The starting design is a 64-residue minibinder set against a response regulator from Deinococcus.

Target sequence: MTMYTGTLDAPLRHTPPILLVEDGGAMRTLQRFLLQREGWPLLECRDLADARAVLATTTPALVILDVKLPSGSGLELLPLIDRSRTRVLVMSGAAAEADLAPGVADAFLAKPFELSTFTALIEQLTN

Starting binder: QYVKISKKDYKELKAYAEERIKEFKNKKDVKKEDVEEYRYLLESLRVAKEDDGTVYLFLFDELR

The predicted pose of the binder on its target:
């Protein structure tokens, strides 16, 4: 147990945070693990109201948003995002991807997914 | 809903969830639902299926 904890202490990046908008607790926890392991500063929101409040006061490097949220579509956040400073990853089911207009996001990740694909997309979007 | 993970990630994720739960035992004012997220993740890991080196993690989440 103690031999593993060193990875969890990885140095924090000196970058703007990633904003994670996901209502599913297990999915959000999995994503938190992955992003924290890579040292990303995180802001986490479970719904649209929290996400709007964060975006009003913070310019993230990346927003990861789920299209389906209990209070509505995560796509409602797009007008609040300055795309010249903030990249956008949209996560949703494959059918929802087919309905997305070109250029609505910088990347799309369909559920279900491979963890390695999620990690690779984050690296692409943050470099 | 499921996620495909490596055996290495499986082990790291399990240790992460266990360590976070231990940390919560030592803290005041911890929300019960925050701890339960890690317990649901551990349950998902316990019942995960392995096929040819890939772990299929089926996420349980009563918090929605």
């Amino acid at each position: 147990m103690t031999m593993y904890t060193g990875t969890l202490d990885a140095p924090l990046r000196h970058t703007p945070p990633i904003l994670l908008v996901e209502d599913g607790g297990a999915m959000r926890t999995l994503q938190r693990f992955l992003l924290q392991r890579e040292g990303w500063p995180l802001l986490e929101c479970r719904d649209l109201a929290d996400a709007r409040a964060v975006l009003a006061t913070t310019t993230p490097a990346l927003v990861i948003l789920d299209v389906k949220l209990p209070s509505g579509s995560g796509l409602e956040l797009l007008p609040l995002i300055d795309r010249s400073r903030t990249r956008v990853l949209v996560m949703s089911g494959a059918a929802a991807e087919a309905d997305l207009a070109p250029g609505v996001a910088d990347a799309f990740l369909a559920k279900p997914f491979e963890l390695s694909t999620f990690t690779a997309l984050i690296e692409q979007l943050t470099n | 809903q499921y996620v495909k993970i490596s055996k290495k990630d499986y082990k790291e994720l399990k240790a992460y969830a266990e360590e976070r739960i231990k940390e919560f035992k030592n803290k005041k004012d911890v929300k019960k639902e925050d701890v339960e997220e890690y317990r649901y993740l551990l349950e998902s890991l316990r019942v995960a299926k392995e096929d040819d080196g890939t772990v299929y993690l089926f996420l349980f989440d009563e918090l929605r």

All structures and effects described here are model-based predictions, and none has been tested experimentally.

The binder's first strand runs alongside a target loop. Binder Lys4 forms backbone hydrogen bonds with target Phe113 and Leu115, while binder Val3 and Ile5 pack against Leu115. The binder's first helix surrounds target Phe33 with Glu12, Leu13 and Tyr16, and its Asp9 and Glu12 pair with target Arg37. From the second helix, Glu37 reaches target Arg28, Arg32 and Arg46, while Tyr38 and Leu41 rest on target Thr29. Binder Leu59, in the third strand, covers target Ala26 and Met27.

Each variant edits the best binder so far, called the parent sequence, and is compared with it.

## Variant 1: position 33

The edit p.Glu33Asp leaves predicted binding to the target essentially unchanged. Binder Glu33, in the second helix, only grazes target Arg46, and the shorter aspartate does the same while keeping the negative charge. The parent sequence stays.

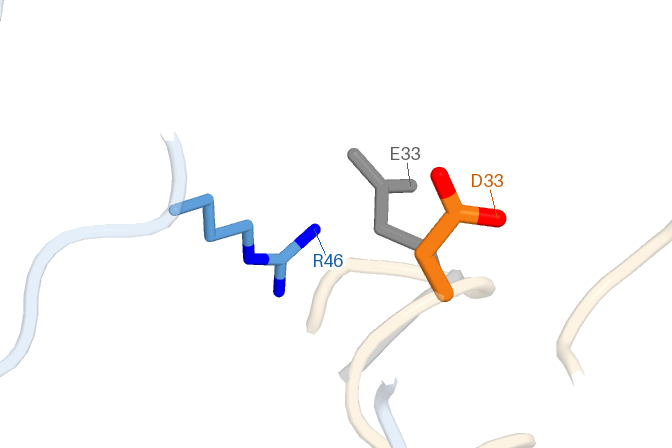
The p.Glu33Asp edit near target Arg46, with the old side chain in gray, the new one in orange and the target in blue. Each close-up shows one of several predicted models, with close polar atoms joined by dashes; a bond that most other predictions lack is treated as absent in the text.

## Variant 2: positions 14 and 16

Applied together, p.Lys14Tyr and p.Tyr16Trp are predicted to be beneficial for binding. Both lie in the first helix, where position 14 makes no lasting target contact before or after. Binder Tyr16 packs against target Leu8 and Phe33, whereas Trp16 spans Thr29, Arg32 and Phe33. Binder Glu37 loses its hydrogen bond to Thr29.

A broad indole ring suits both an aromatic neighbor and the flat face of an arginine, making Trp16 the likelier contributor, though neither edit is tried alone. Both enter the parent sequence.

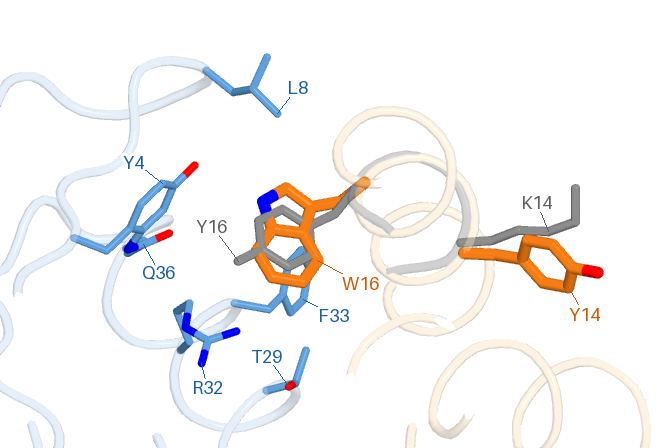
The p.Tyr16Trp and p.Lys14Tyr edits, with target residues including Leu8, Thr29, Arg32 and Phe33.

## Variant 3: positions 1 and 12

Relative to the parent sequence, p.Gln1Glu with p.Glu12Trp seems to strongly disfavor complex formation. At the start of the first strand, Glu1 turns glancing contacts into packing on target Met27 and a salt bridge with target Lys111. In the first helix, Trp12 lies against target Arg37 but gives up glutamate's salt bridge to it and the packing on target Phe33. Those losses may outweigh the new contacts at the terminus. Neither edit is kept.

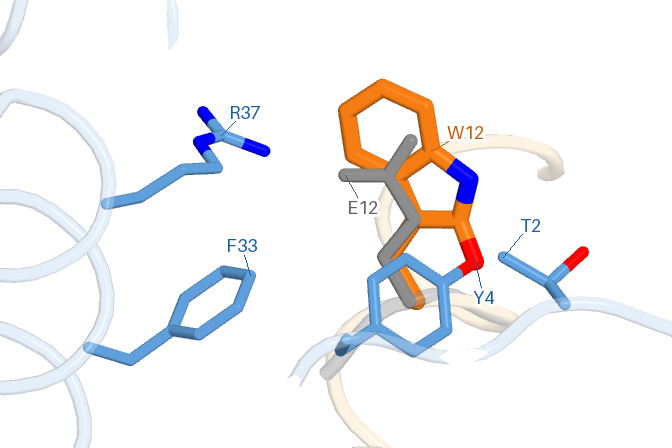
The p.Glu12Trp edit, with target Thr2, Tyr4, Phe33 and Arg37.

## Variant 4: position 20

Swapped into the parent sequence, p.Arg20Lys does not appreciably alter modelled binding. This first-helix position trades arginine's packing on target Tyr4 for a lysine salt bridge with target Asp9, and binder Asp61 comes to rest on target Gly24. Either long, positive side chain appears acceptable, and Arg20 stays.

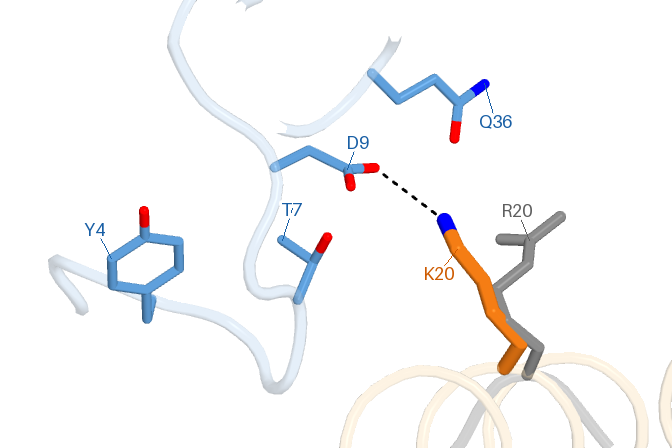
The p.Arg20Lys edit, with target Tyr4, Thr7, Asp9 and Gln36.

## Variant 5: position 27

The edit p.Lys27Asp leaves expected binding about where it was. It reverses a charge in a binder loop, but neither side chain holds a contact with the target, which probably explains the indifference. It is not carried forward.

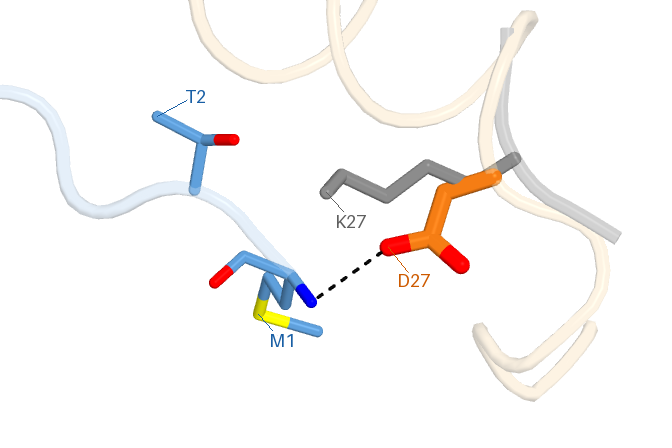
The p.Lys27Asp edit, with target Met1 and Thr2.

## Variant 6: position 5

In this binder, p.Ile5Met is predicted to benefit binding. Both isoleucine and methionine pack against target Leu115 from the first strand, while binder Asp9 loses its packing on that leucine. Unbranched, flexible methionine may fit this hydrophobic spot more comfortably, although the contacts alone do not explain the gain. Met5 joins the parent sequence.

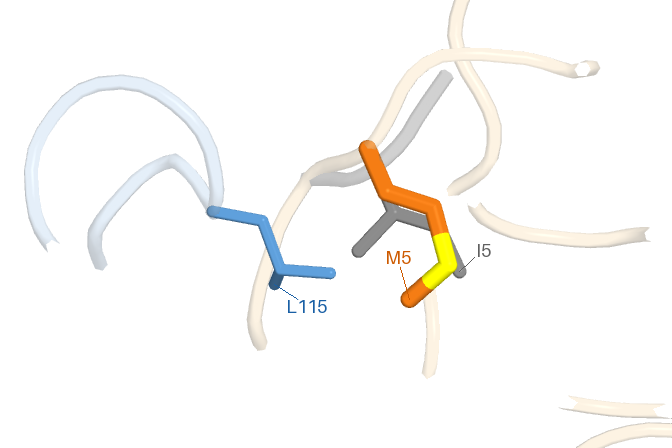
The p.Ile5Met edit beside target Leu115.

## Variant 7: positions 38 and 59

Compared with the parent sequence, p.Tyr38Glu with p.Leu59Ile seems to disfavor complex formation. In the third strand, Ile59 keeps leucine's contacts with target Ala26 and Met27. In the second helix, Glu38 still packs on target Thr29 and replaces tyrosine's hydrogen bond to target Arg32 with a salt bridge.

However, binder Trp16 and Glu37 both lose hold of Arg32, and binder Arg20 ends up near its like charge. New contacts from binder Lys4 to target Glu114 and binder Asp9 to target Leu115 do not rescue the variant. The rearrangement around Arg32 may be costly, though an effect of Ile59 cannot be excluded. Both edits are dropped.

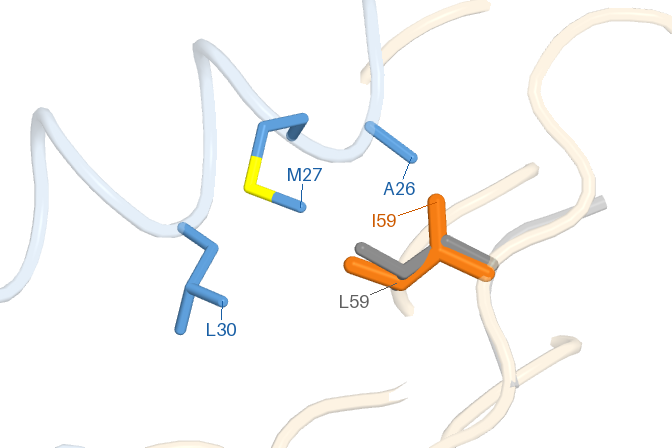
The p.Leu59Ile edit, with target Ala26, Met27 and Leu30.

## Variant 8: position 37

Introduced into the parent sequence, p.Glu37Asp makes little difference to predicted binding. The shorter acid in the second helix still packs on target Gly25 and pairs with target Arg28, but no longer bridges to Arg32 or Arg46. Those two salt bridges apparently add little, perhaps because water competes for the charges. Glu37 remains.

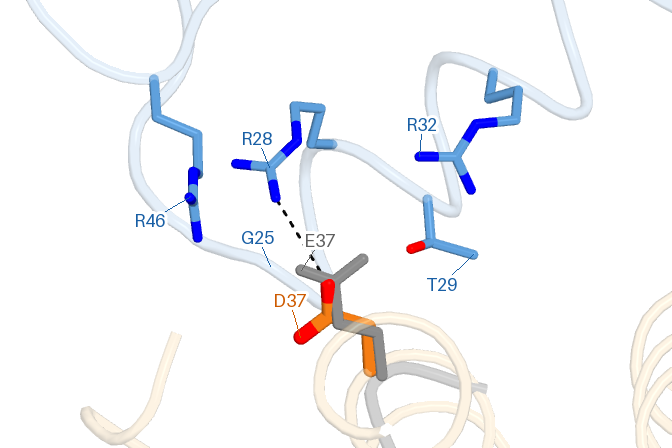
The p.Glu37Asp edit, with target Gly25, Arg28, Thr29, Arg32 and Arg46.

## Variant 9: positions 4 and 41

Together, p.Lys4Met and p.Leu41Met strengthen predicted binding to the target. In the first strand, Met4 preserves the backbone hydrogen bonds and extends lysine's packing on target Glu114 to Pro112 and Phe113. In the second helix, Met41 keeps leucine's contact with target Thr29 and also reaches target Leu30. Binder Leu13 lets go of Leu30, and binder Glu37 leaves target Gly25.

Both methionines offer flexible, nonpolar surface to hydrophobic neighbors, so either could contribute. The pair is carried forward.

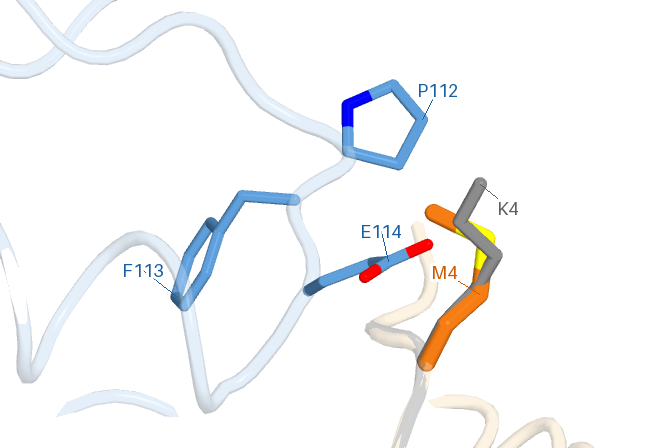
The p.Lys4Met edit, with target Pro112, Phe113 and Glu114.

## Variant 10: position 20

Applied to this binder, p.Arg20Tyr is predicted to be highly detrimental to binding. In the current parent sequence, Arg20 only brushes target Leu8 and Gln36, and Tyr20 finds no stable partner. Binder Trp16, one helical turn away, loses its packing on target Arg32, while binder Leu13 regains target Leu30.

A rigid ring may disturb Trp16 where flexible arginine or lysine does not, but these modest contact changes hardly account for so large a drop. The edit is discarded.

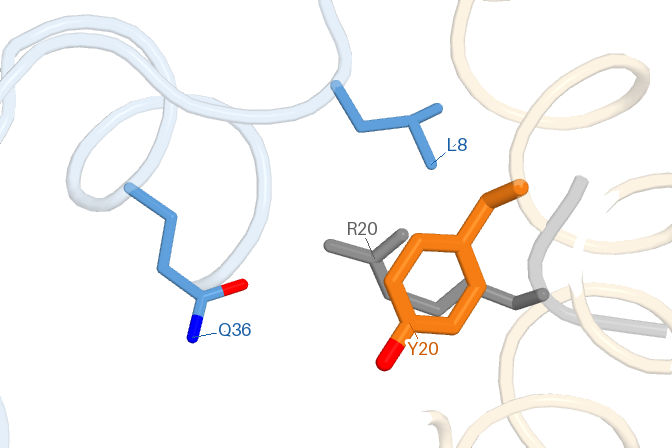
The p.Arg20Tyr edit, with target Leu8 and Gln36.

## Variant 11: positions 41 and 59

Against the parent sequence, p.Met41Gln with p.Leu59Tyr seems to disfavor complex formation severely. Polar Gln41 gives up methionine's packing on target Thr29 and Leu30 and merely skims the target helix. Tyr59 still covers target Ala26 and Met27, but the binder shifts position. Binder Tyr38 loses target Thr29 and Arg32, and binder Tyr40 loses Ala26.

An amide in a nonpolar contact, a ring too bulky for leucine's place, or both could drive the shift. Neither edit is retained.

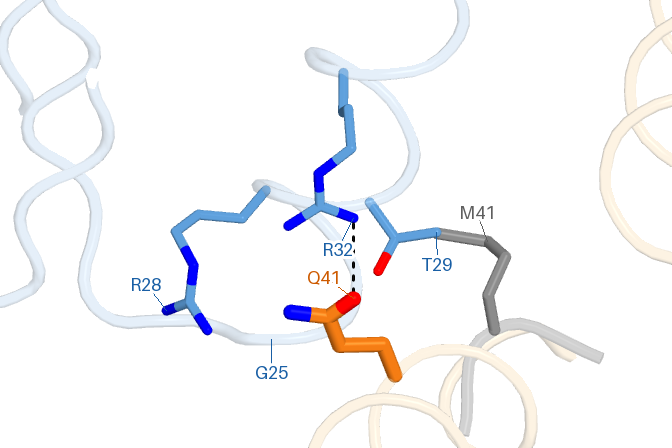
The p.Met41Gln edit near target Gly25, Arg28, Thr29 and Arg32, with the old binder overlaid on the new pose.

## Variant 12: positions 1 and 62

Placed in the parent sequence, p.Gln1Asp and p.Glu62Asn do not noticeably alter computed binding. Binder Gln1 grazes target Met27 and Lys111. Asp1 grazes only Lys111, perhaps being too short for the salt bridge that glutamate makes. Loop position 62 has no persistent target contact either way. The parent sequence stands.

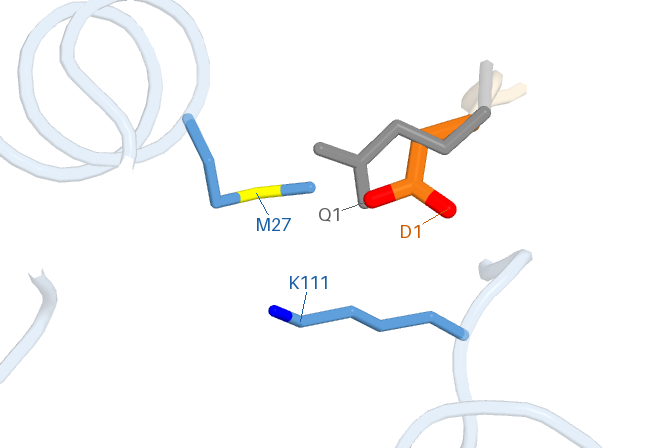
The p.Gln1Asp edit, with target Met27 and Lys111.

## Variant 13: positions 4 and 64

The edits p.Met4Ile and p.Arg64Gln leave predicted binding much the same. Binder Ile4 loses the packing on target Pro112 and Phe113 but keeps Glu114 and the backbone hydrogen bonds. At the binder's tail, Gln64 gives up a faint contact with target Arg46. Methionine's extra reach at position 4 thus looks dispensable, hinting that the strand pairing matters more. Neither edit is adopted.

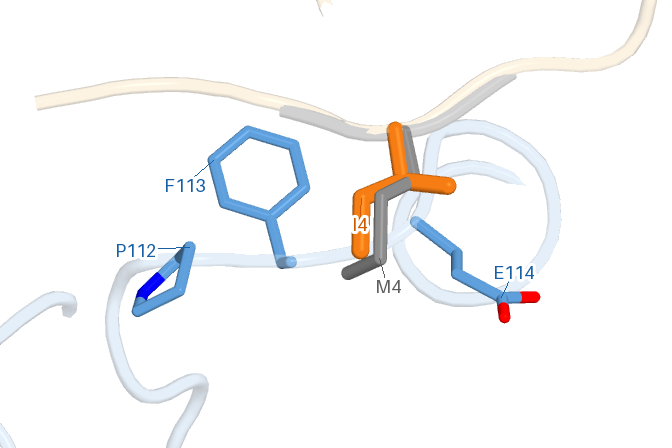
The p.Met4Ile edit, with target Pro112, Phe113 and Glu114.

## Variant 14: positions 20 and 27

Applied together, p.Arg20Lys and p.Lys27Asp are predicted to be roughly neutral for binding, as each was alone. Binder Lys20 swaps arginine's light touch on target Leu8 and Gln36 for a salt bridge with target Asp9, which also gains a hydrogen bond from binder Trp16. Position 27 still holds no target contact. Extra polar contacts at this edge seem to be worth little, and the parent sequence is unchanged.

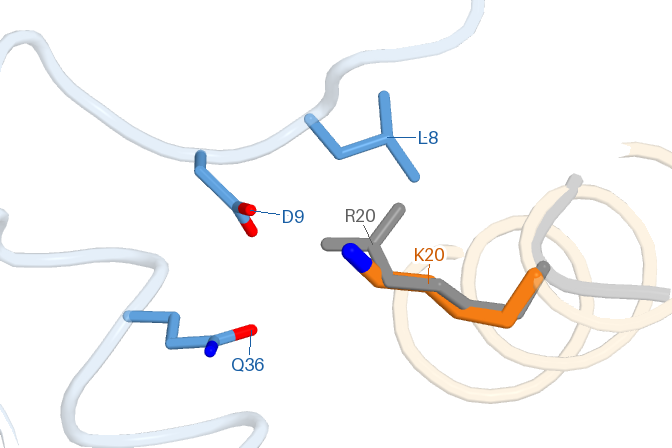
The p.Arg20Lys edit, with target Leu8, Asp9 and Gln36.

## Variant 15: positions 12 and 63

Relative to the parent sequence, p.Glu12Gln with p.Leu63Pro seems to leave complex formation unaffected. Binder Gln12 keeps the packing on target Phe33 and holds target Arg37 by a hydrogen bond instead of a salt bridge. Loop position 63 makes no regular target contact before or after. Length and hydrogen bonding may therefore matter more than charge at position 12. The edits are not kept.

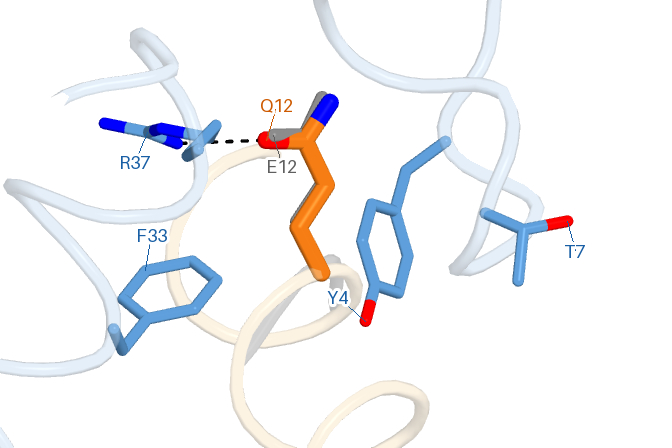
The p.Glu12Gln edit, with target Tyr4, Thr7, Phe33 and Arg37.

## Variant 16: positions 12 and 13

Swapped into the parent sequence, p.Glu12Asn and p.Leu13Met impair modelled binding. Binder Asn12 still touches target Phe33 but loses target Arg37. Met13 adds target Leu30 to leucine's contact with Phe33, while binder Tyr40 loses target Ala26. Asparagine is shorter than glutamine and less suited to a helix, making it a plausible cause, though Met13 may contribute. Both edits are set aside.

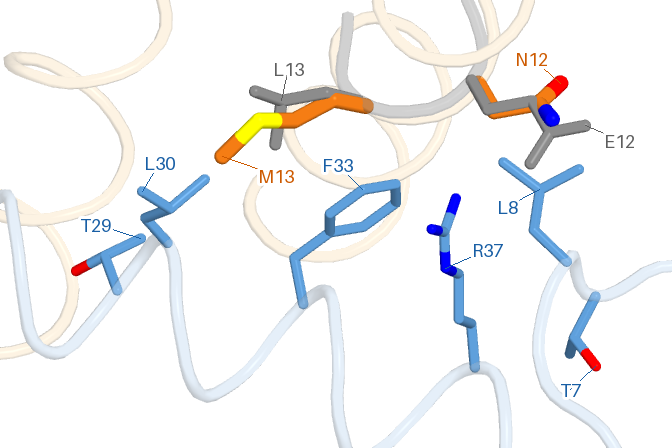
The p.Glu12Asn and p.Leu13Met edits, with target residues including Leu30, Phe33 and Arg37.

## What the target wants

The best design is variant 9, which carries p.Lys4Met, p.Ile5Met, p.Lys14Tyr, p.Tyr16Trp and p.Leu41Met. It is predicted to bind far better than the start, with a confidently modelled interface.

Final binder: QYVMMSKKDYKELYAWAEERIKEFKNKKDVKKEDVEEYRYMLESLRVAKEDDGTVYLFLFDELR

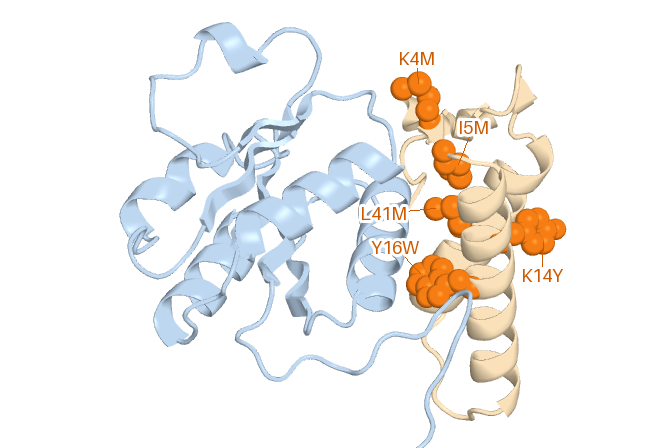
The final complex, with the target in pale blue, the binder in pale orange and the changed side chains as orange spheres.

The predictions favor a first strand whose backbone pairs with target Phe113 and Leu115 through binder position 4, where methionine or isoleucine serves. Next to it, nonpolar Val3 and Met5 cover Leu115. Along the target helix, they favor a large aromatic at binder position 16 across Arg32 and Phe33, with Leu13 also on Phe33. The favored arrangement has Tyr38 on target Thr29 and Arg32, a flexible hydrophobic residue at 41 reaching target Leu30, and Leu59 over target Ala26 and Met27.

Among polar positions, the predictions favor glutamate or glutamine at binder position 12 to hold target Arg37, either acid at 37 facing target Arg28, and arginine or lysine at 20. The edits tried at 27, 33 and 62 to 64 make little difference.

They argue against tyrosine at 20 and, less directly because the edits come in pairs, against tryptophan or asparagine at 12, glutamate at 38, glutamine at 41, and isoleucine or tyrosine at 59. Avoid trading established packing for an extra salt bridge, since no variant that adds one is predicted to bind better.